Mutations in a minibinder against an Oscillibacter PadR family regulator

The target is a PadR family transcriptional regulator from Oscillibacter.

Target sequence: MGNGGPMTEAMYYALLALTVPSHGYQLMSAVARASRGRVQMGPGTLYGVLNRMENEKLIEIVQDDGRRKTYAVTAAGRAALRAETQRLRAMLDDQERWKEERKCLTGPEETE

Starting binder sequence: NRILRALLSILDIIEAILAPKIERVMEQGDSEAAEEEGSRLFYAFDPVMDAKNEVREQLAAEQ

The two are predicted to dock like this:
């Protein structure tokens, strides 16, 4: 994620999938499934996303048993996910409102 | 810097070996065997990438 820019699509789906604690390998599969194939991350890309989210404290490691690291979303991560969801919803709402604005600008024919 | 750059090159090679193996296991589906193998590979992959990040930070700090 850039300097205060919007969350990337990869981060969004990784956070979404991590609302259920998961380990890294299963997370690649979960992201692909949650996005219905639109976001497919290789292991390097997934590592980079996880590393960034951990540095930003959006996720944390909750277990490391020598075979798997299990990640979970933090309270800050849940808040970031909610905020991004609300931002996306607002954009969709704006598009619908603009359709109504266009009708007003093009206007139905008025009768006397 | 020479030692750090050599280490980074070695870590790059290890990454290039592990990443395609993980991807091939993902293509095999969701069987219990695939999950076990993929998890084992990804657990090995993590410290390689951690080490690469550490080396890169050291190289940046020395410039």
């Amino acid at each position: 994620m850039g300097n205060g820019g919007p969350m990337t699509e990869a981060m969004y789906y990784a956070l979404l999938a991590l609302t259920v604690p998961s380990h890294g390998y299963q997370l690649m599969s979960a992201v692909a499934r949650a996005s219905r194939g639109r976001v497919q991350m290789g292991p390097g890309t997934l590592y980079g996303v996880l590393n960034r989210m951990e540095n930003e404290k959006l996720i944390e490691i909750v277990q490391d048993d020598g075979r798997r690291k299990t990640y979970a979303v933090t309270a800050a991560g849940r808040a970031a996910l909610r905020a991004e969801t609300q931002r996306l919803r607002a954009m969709l709402d704006d598009q619908e409102r603009w359709k109504e604005e266009r009708k007003c600008l093009t206007g139905p024919e008025e009768t006397e | 810097n020479r030692i750090l750059r050599a280490l980074l090159s070695i870590l790059d090679i290890i990454e290039a070996i592990l990443a395609p193996k993980i991807e091939r296991v993902m293509e095999q589906g969701d069987s219990e065997a695939a999950e076990e193998e993929g998890s084992r590979l990804f657990y090995a992959f993590d410290p390689v990438m951690d080490a690469k990040n550490e080396v890169r930070e050291q190289l940046a700090a020395e410039q």

All structures and effects on binding are computed rather than measured, and each outcome rests on how favorable the predicted interface appears.

If E23L is made in the starting binder, the first parent sequence, binding is predicted to stay about the same. Glutamate and leucine at this helix 1 position both rest against target P43, which suggests that the contact depends on side-chain carbons more than on charge. The mutation is not kept.

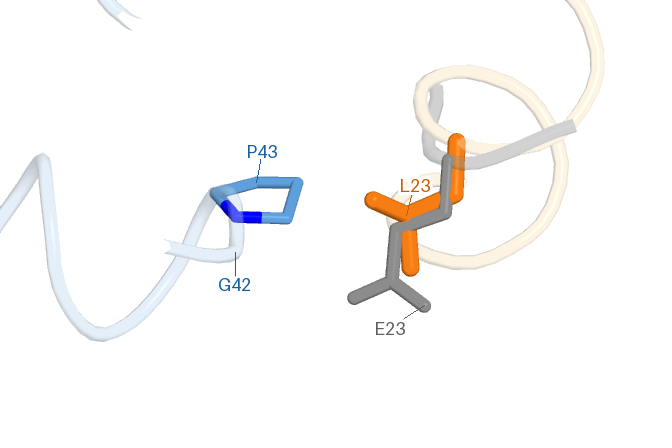
E23L beside target G42 and P43, with the old side chain in gray, the new one in orange and target residues in blue. These views use one predicted model apiece and draw its polar contacts as dashes; a bond that most other predictions lack is treated as absent in the text.

Against the parent sequence, E23A is predicted to give a poorer binder. Alanine makes no steady contact with target P43, and binder Y43 also loses its packing against target D64. A methyl group is probably too short to span a gap that glutamate and leucine both cross, and E23 stays.

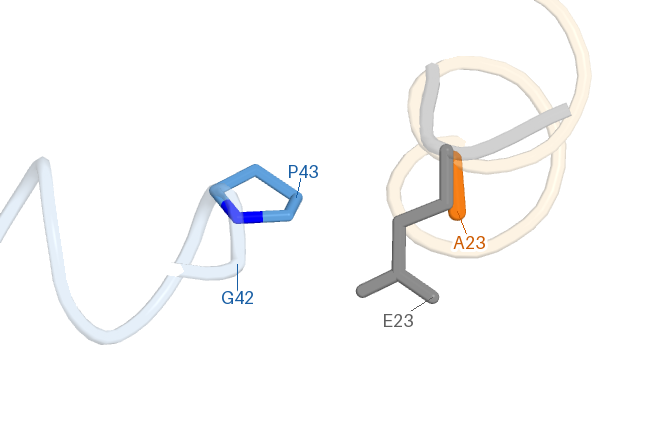
E23A with target G42 and P43.

The expected effect of V25E is that binding gets neither stronger nor weaker. Glutamate at this helix 1 position lies against target Y25, as valine does, and adds a backbone hydrogen bond to it. The extra bond brings no evident advantage, and the parent sequence keeps valine.

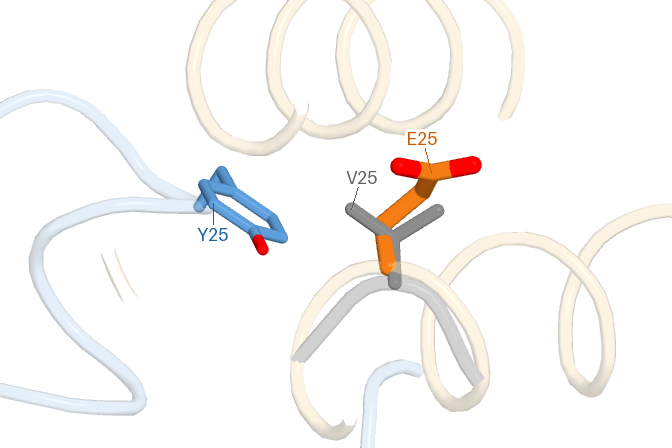
V25E next to target Y25.

Carrying G38E and Y43N, both in helix 2, the binder is predicted to attach far less firmly. In the parent sequence, G38 only grazes target Y25, while Y43 hydrogen-bonds to target D64 and lies along target G66, R67, R68 and K69. The mutant cannot be placed reliably. Loss of the broad aromatic surface or crowding at position 38 could be responsible, and neither mutation is kept.

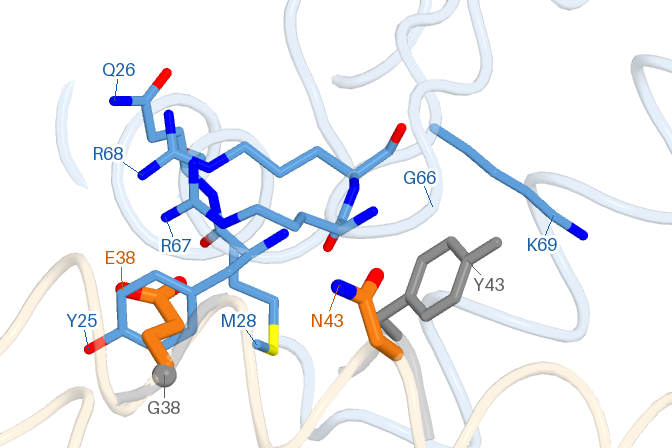
G38E and Y43N laid onto the parent pose, with target Y25, Q26, M28 and G66 to K69.

According to the prediction, the S39G mutant binds about as well as the parent sequence. Serine in helix 2 sits against target R68, whereas glycine only brushes target H23, Y25, R67 and R68. Elsewhere, binder V25 gains a backbone hydrogen bond to target Y25 and binder F42 reaches target L50, which may offset the lost packing. S39 is retained.

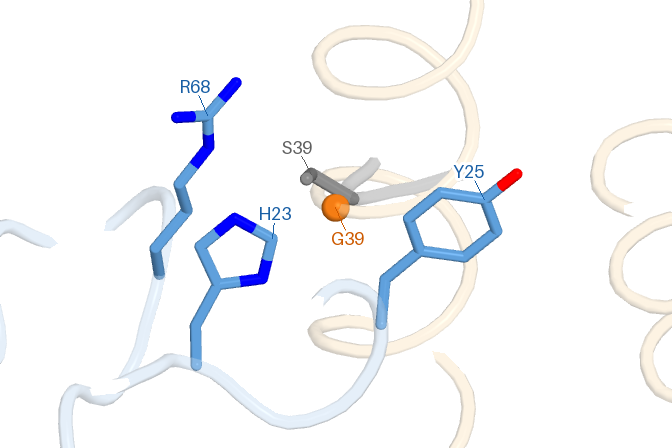
S39G among target H23, Y25 and R68.

If F45M is made in helix 2, modelled binding is compromised. Phenylalanine covers target P43 and G44, but methionine reaches only P43. Binder A19 gains contact with that proline, while binder Y43 loses packing against target D64 and binder D50 loses part of its hold on target Y47. A flat ring probably covers the proline and glycine surface better than a flexible chain, and F45 stays.

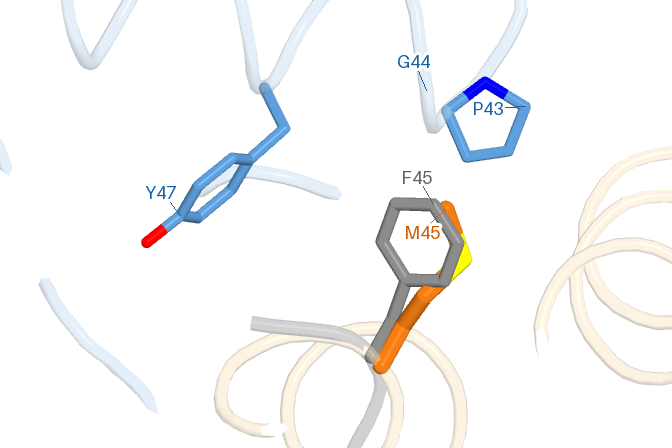
F45M with target P43, G44 and Y47.

Relative to the parent sequence, G38D with N53E is predicted to make a far poorer binder. These helix 2 mutations put acids in place of the glycine near target Y25 and the asparagine that hydrogen-bonds to target Y47. No dependable binding geometry emerges, so contacts cannot show which matters more. Both are dropped.

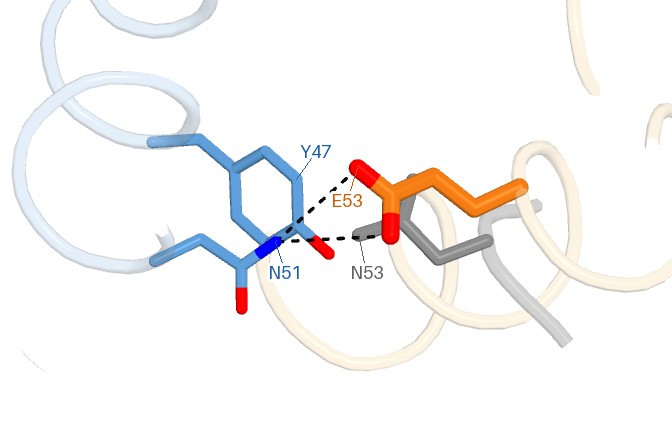
N53E, from the G38D and N53E mutant, with target Y47 and N51.

The computed effect of I22V with V25L, both in helix 1, is that binding gets weaker. Binder position 22 still meets target Y25, M28 and P43, and position 25 still meets target Y25. The unchanged contacts do not explain the decline, and the pair is not kept.

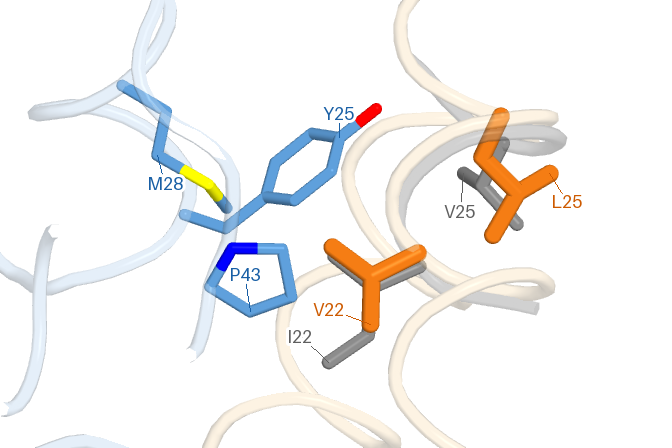
I22V and V25L with target Y25, M28 and P43.

With E36R and F45M in helix 2, the binder is expected to attach much less firmly. E36 in the parent sequence forms salt bridges with target R67 and R68, and the mutant has no trustworthy placement. Since F45M alone costs less, E36R appears to add to the damage, plausibly by setting a positive charge against two arginines. Neither is carried forward.

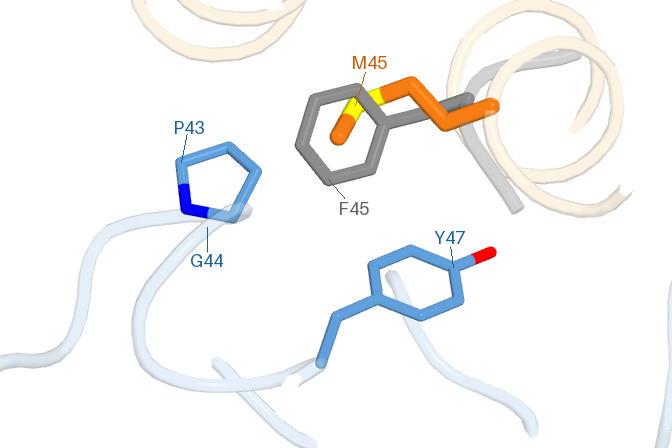
F45M, from the E36R and F45M mutant, with target P43, G44 and Y47.

If D50F is introduced in helix 2, binding is predicted to suffer. Aspartate both hydrogen-bonds to and presses against target Y47, whereas phenylalanine hardly meets it, and binder E36 loses its salt bridge to target R68. The site seems to suit a short hydrogen-bond acceptor, so the larger ring is no substitute. D50 stays.

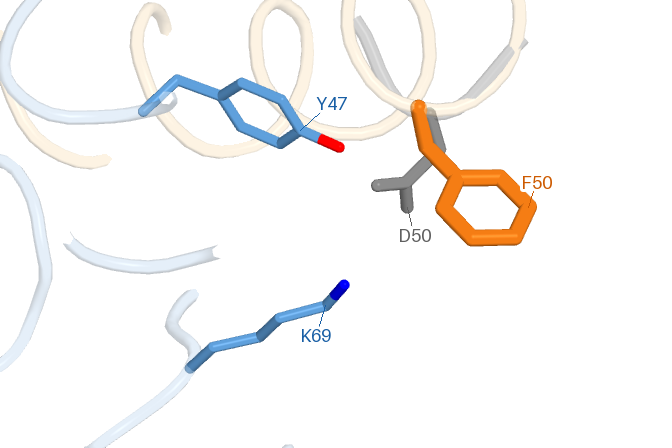
D50F with target Y47 and K69.

Compared with the parent sequence, E36A with F45K is predicted to yield a much poorer binder. Helix 2 loses both the acid that pairs with target R67 and R68 and the ring that covers target P43 and G44. Either loss could contribute, but the mutant's position on the target is uncertain. Both mutations are discarded.

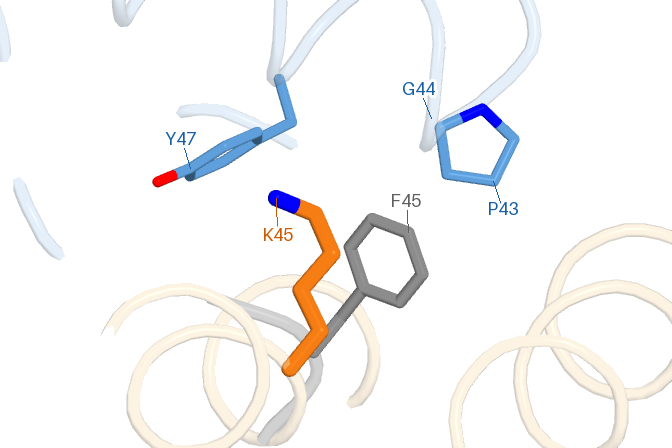
F45K, from the E36A and F45K mutant laid onto the parent pose, with target P43, G44 and Y47.

Carrying M26E and Y43F, the binder is predicted to attach less firmly. E26 in helix 1 preserves the contacts of methionine with target Y25 and M28. F43 in helix 2, lacking the hydroxyl, loses the hydrogen bond to target D64 and touches only target G66 and R67. The contacts point toward Y43F, though its effect is not isolated, and both are dropped.

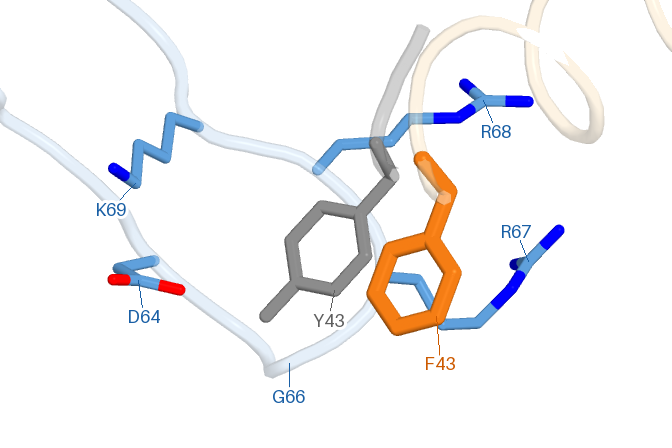
Y43F, from the M26E and Y43F mutant, with target D64 and G66 to K69.

The expected result of E15S with F45I is that binding gets far weaker. E15 in helix 1 only skims target G44 in the parent sequence, where F45 lies firmly against it. This makes loss of the ring the more plausible cause, although the mutations are not tested separately and the mutant gives no reliable complex. Neither is kept.

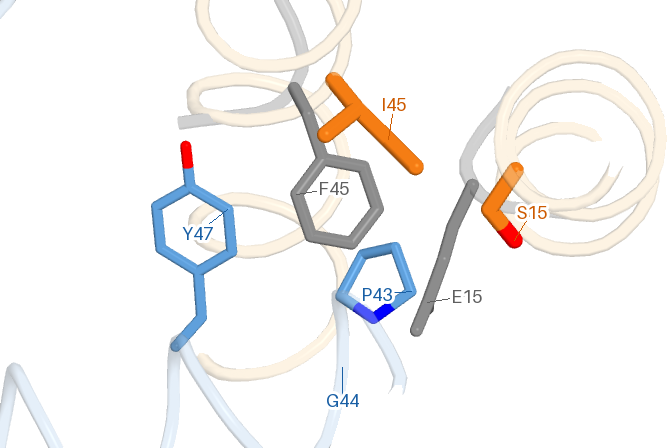
E15S and F45I with target P43, G44 and Y47.

According to the prediction, the S39V and D50E mutant binds worse than the parent sequence. In helix 2, valine adds packing against target H23 and Y25, but the longer acid at position 50 loses the hydrogen bonds to target Y47. Binder E36 also loses its salt bridges, and binder M26 its backbone hydrogen bond to target Y25. As with D50F, replacing aspartate appears to spoil the fit to Y47. Neither mutation is retained.

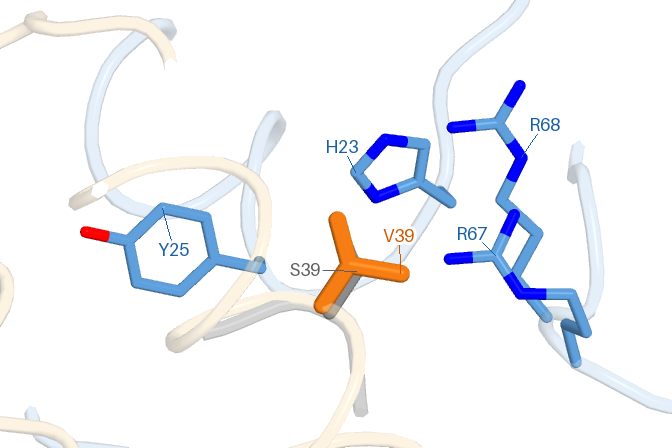
S39V, from the S39V and D50E mutant, with target H23, Y25, R67 and R68.

In the prediction, the M49K mutant binds far worse than the parent sequence. Methionine in helix 2 leans on target Y47, and with lysine the binder has no well-defined placement. The likely reason is the cost of bringing a charge into a nonpolar contact. M49 stays.

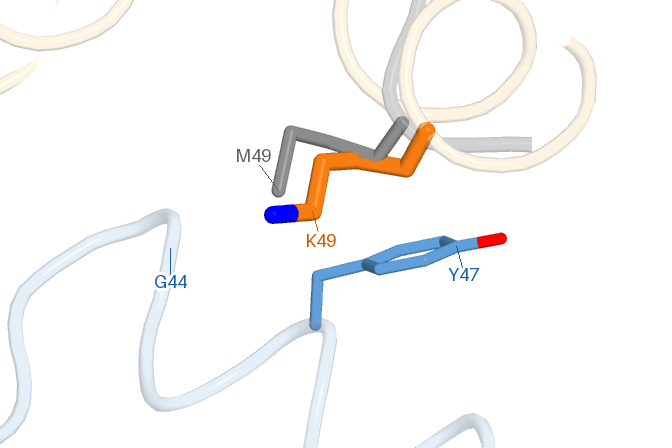
M49K with target G44 and Y47.

If M26Y is made in helix 1, binding is predicted to improve. Tyrosine keeps the backbone hydrogen bond to target Y25 and the packing against Y25 and M28, and it extends to target S29. Its ring probably covers more of this target helix than methionine can. The mutant becomes the parent sequence.

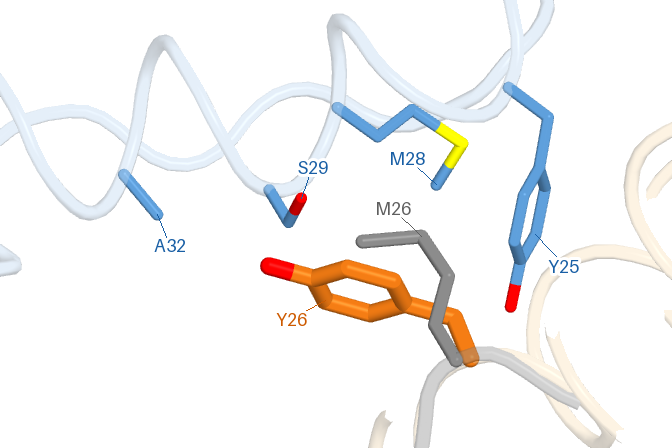
M26Y with target Y25, M28, S29 and A32.

Against the new parent sequence, E23W with G38I is predicted to leave a far poorer binder. Both add bulk, in helix 1 beside target P43 and in helix 2 beside target Y25, and no credible arrangement results. Every mutant that replaces G38 fares very poorly, which suggests there is little room here, although each also carries a second mutation. The pair is rejected.

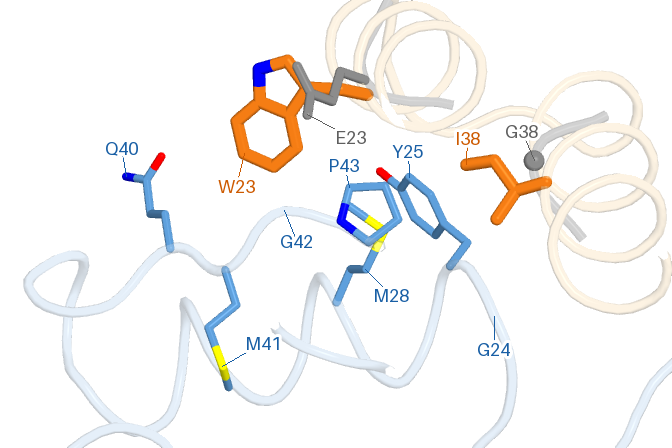
E23W and G38I with target G24, Y25, M28 and Q40 to P43.

The predicted effect of R2A with D46S is that binding gets far stronger. Position 2 in helix 1 has no steady target contact in either form. In helix 2, D46 rests against target K69, whereas S46 rests against target Y47. Binder F42 gains target Y47 and L50 while leaving Y25, and binder Y26 gains a hydrogen bond to the backbone of target M28. Binder I22 loses contact with target M28, and binder E35 its hydrogen bond to target H23. The small, neutral serine may let helix 2 settle against Y47, but a contribution from R2A cannot be excluded. Both mutations are kept.

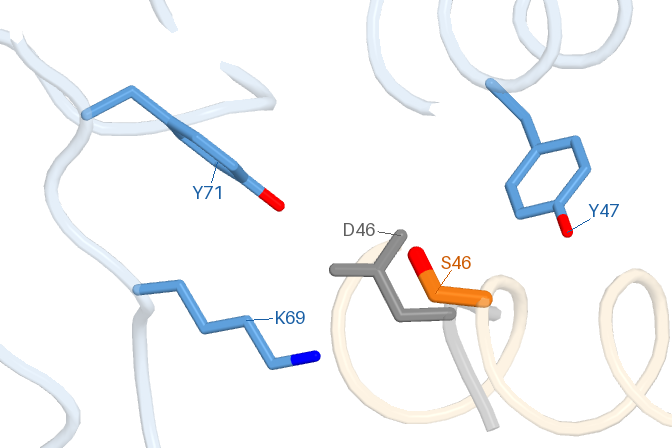
D46S, from the R2A and D46S mutant, with target Y47, K69 and Y71.

The best design overall carries R2A, M26Y and D46S. It is predicted to bind far better than the starting binder, and its interface is modelled with confidence.

Final binder sequence: NAILRALLSILDIIEAILAPKIERVYEQGDSEAAEEEGSRLFYAFSPVMDAKNEVREQLAAEQ

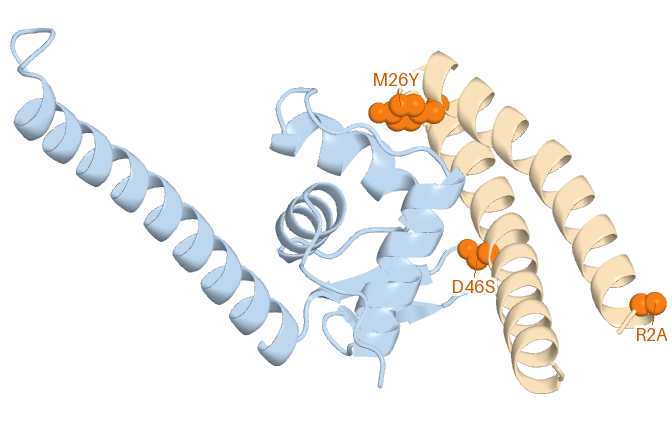
The final complex, with the target in pale blue, the binder in pale orange and the side chains changed by R2A, M26Y and D46S as orange spheres.

For this target, the predictions favor a binder built around aromatic side chains. Binder Y26 covers target Y25, M28 and S29, F42 meets target G24, L46, Y47 and L50, and F45 lies over target P43 and G44. Binder Y43 follows the target loop from G66 to R68 and hydrogen-bonds to D64. Around target Y47, the favored binder residues are a nonpolar methionine at 49, short hydrogen-bonding side chains at 50 and 53, and a small serine at 46, tested only alongside R2A. An acid near target R68 also appears useful, supplied by binder E36 at the start and E35 in the final design.

Binder position 23 accepts glutamate or leucine, both long enough to reach target P43, and V25E and S39G make little predicted difference. The predictions disfavor alanine at 23, loss of the ring at 45, lysine at 49 and larger replacements for D50. On the less direct evidence of paired mutations, they also disfavor adding a side chain at G38, replacing Y43 and placing a positive charge at 36, opposite the target's arginines.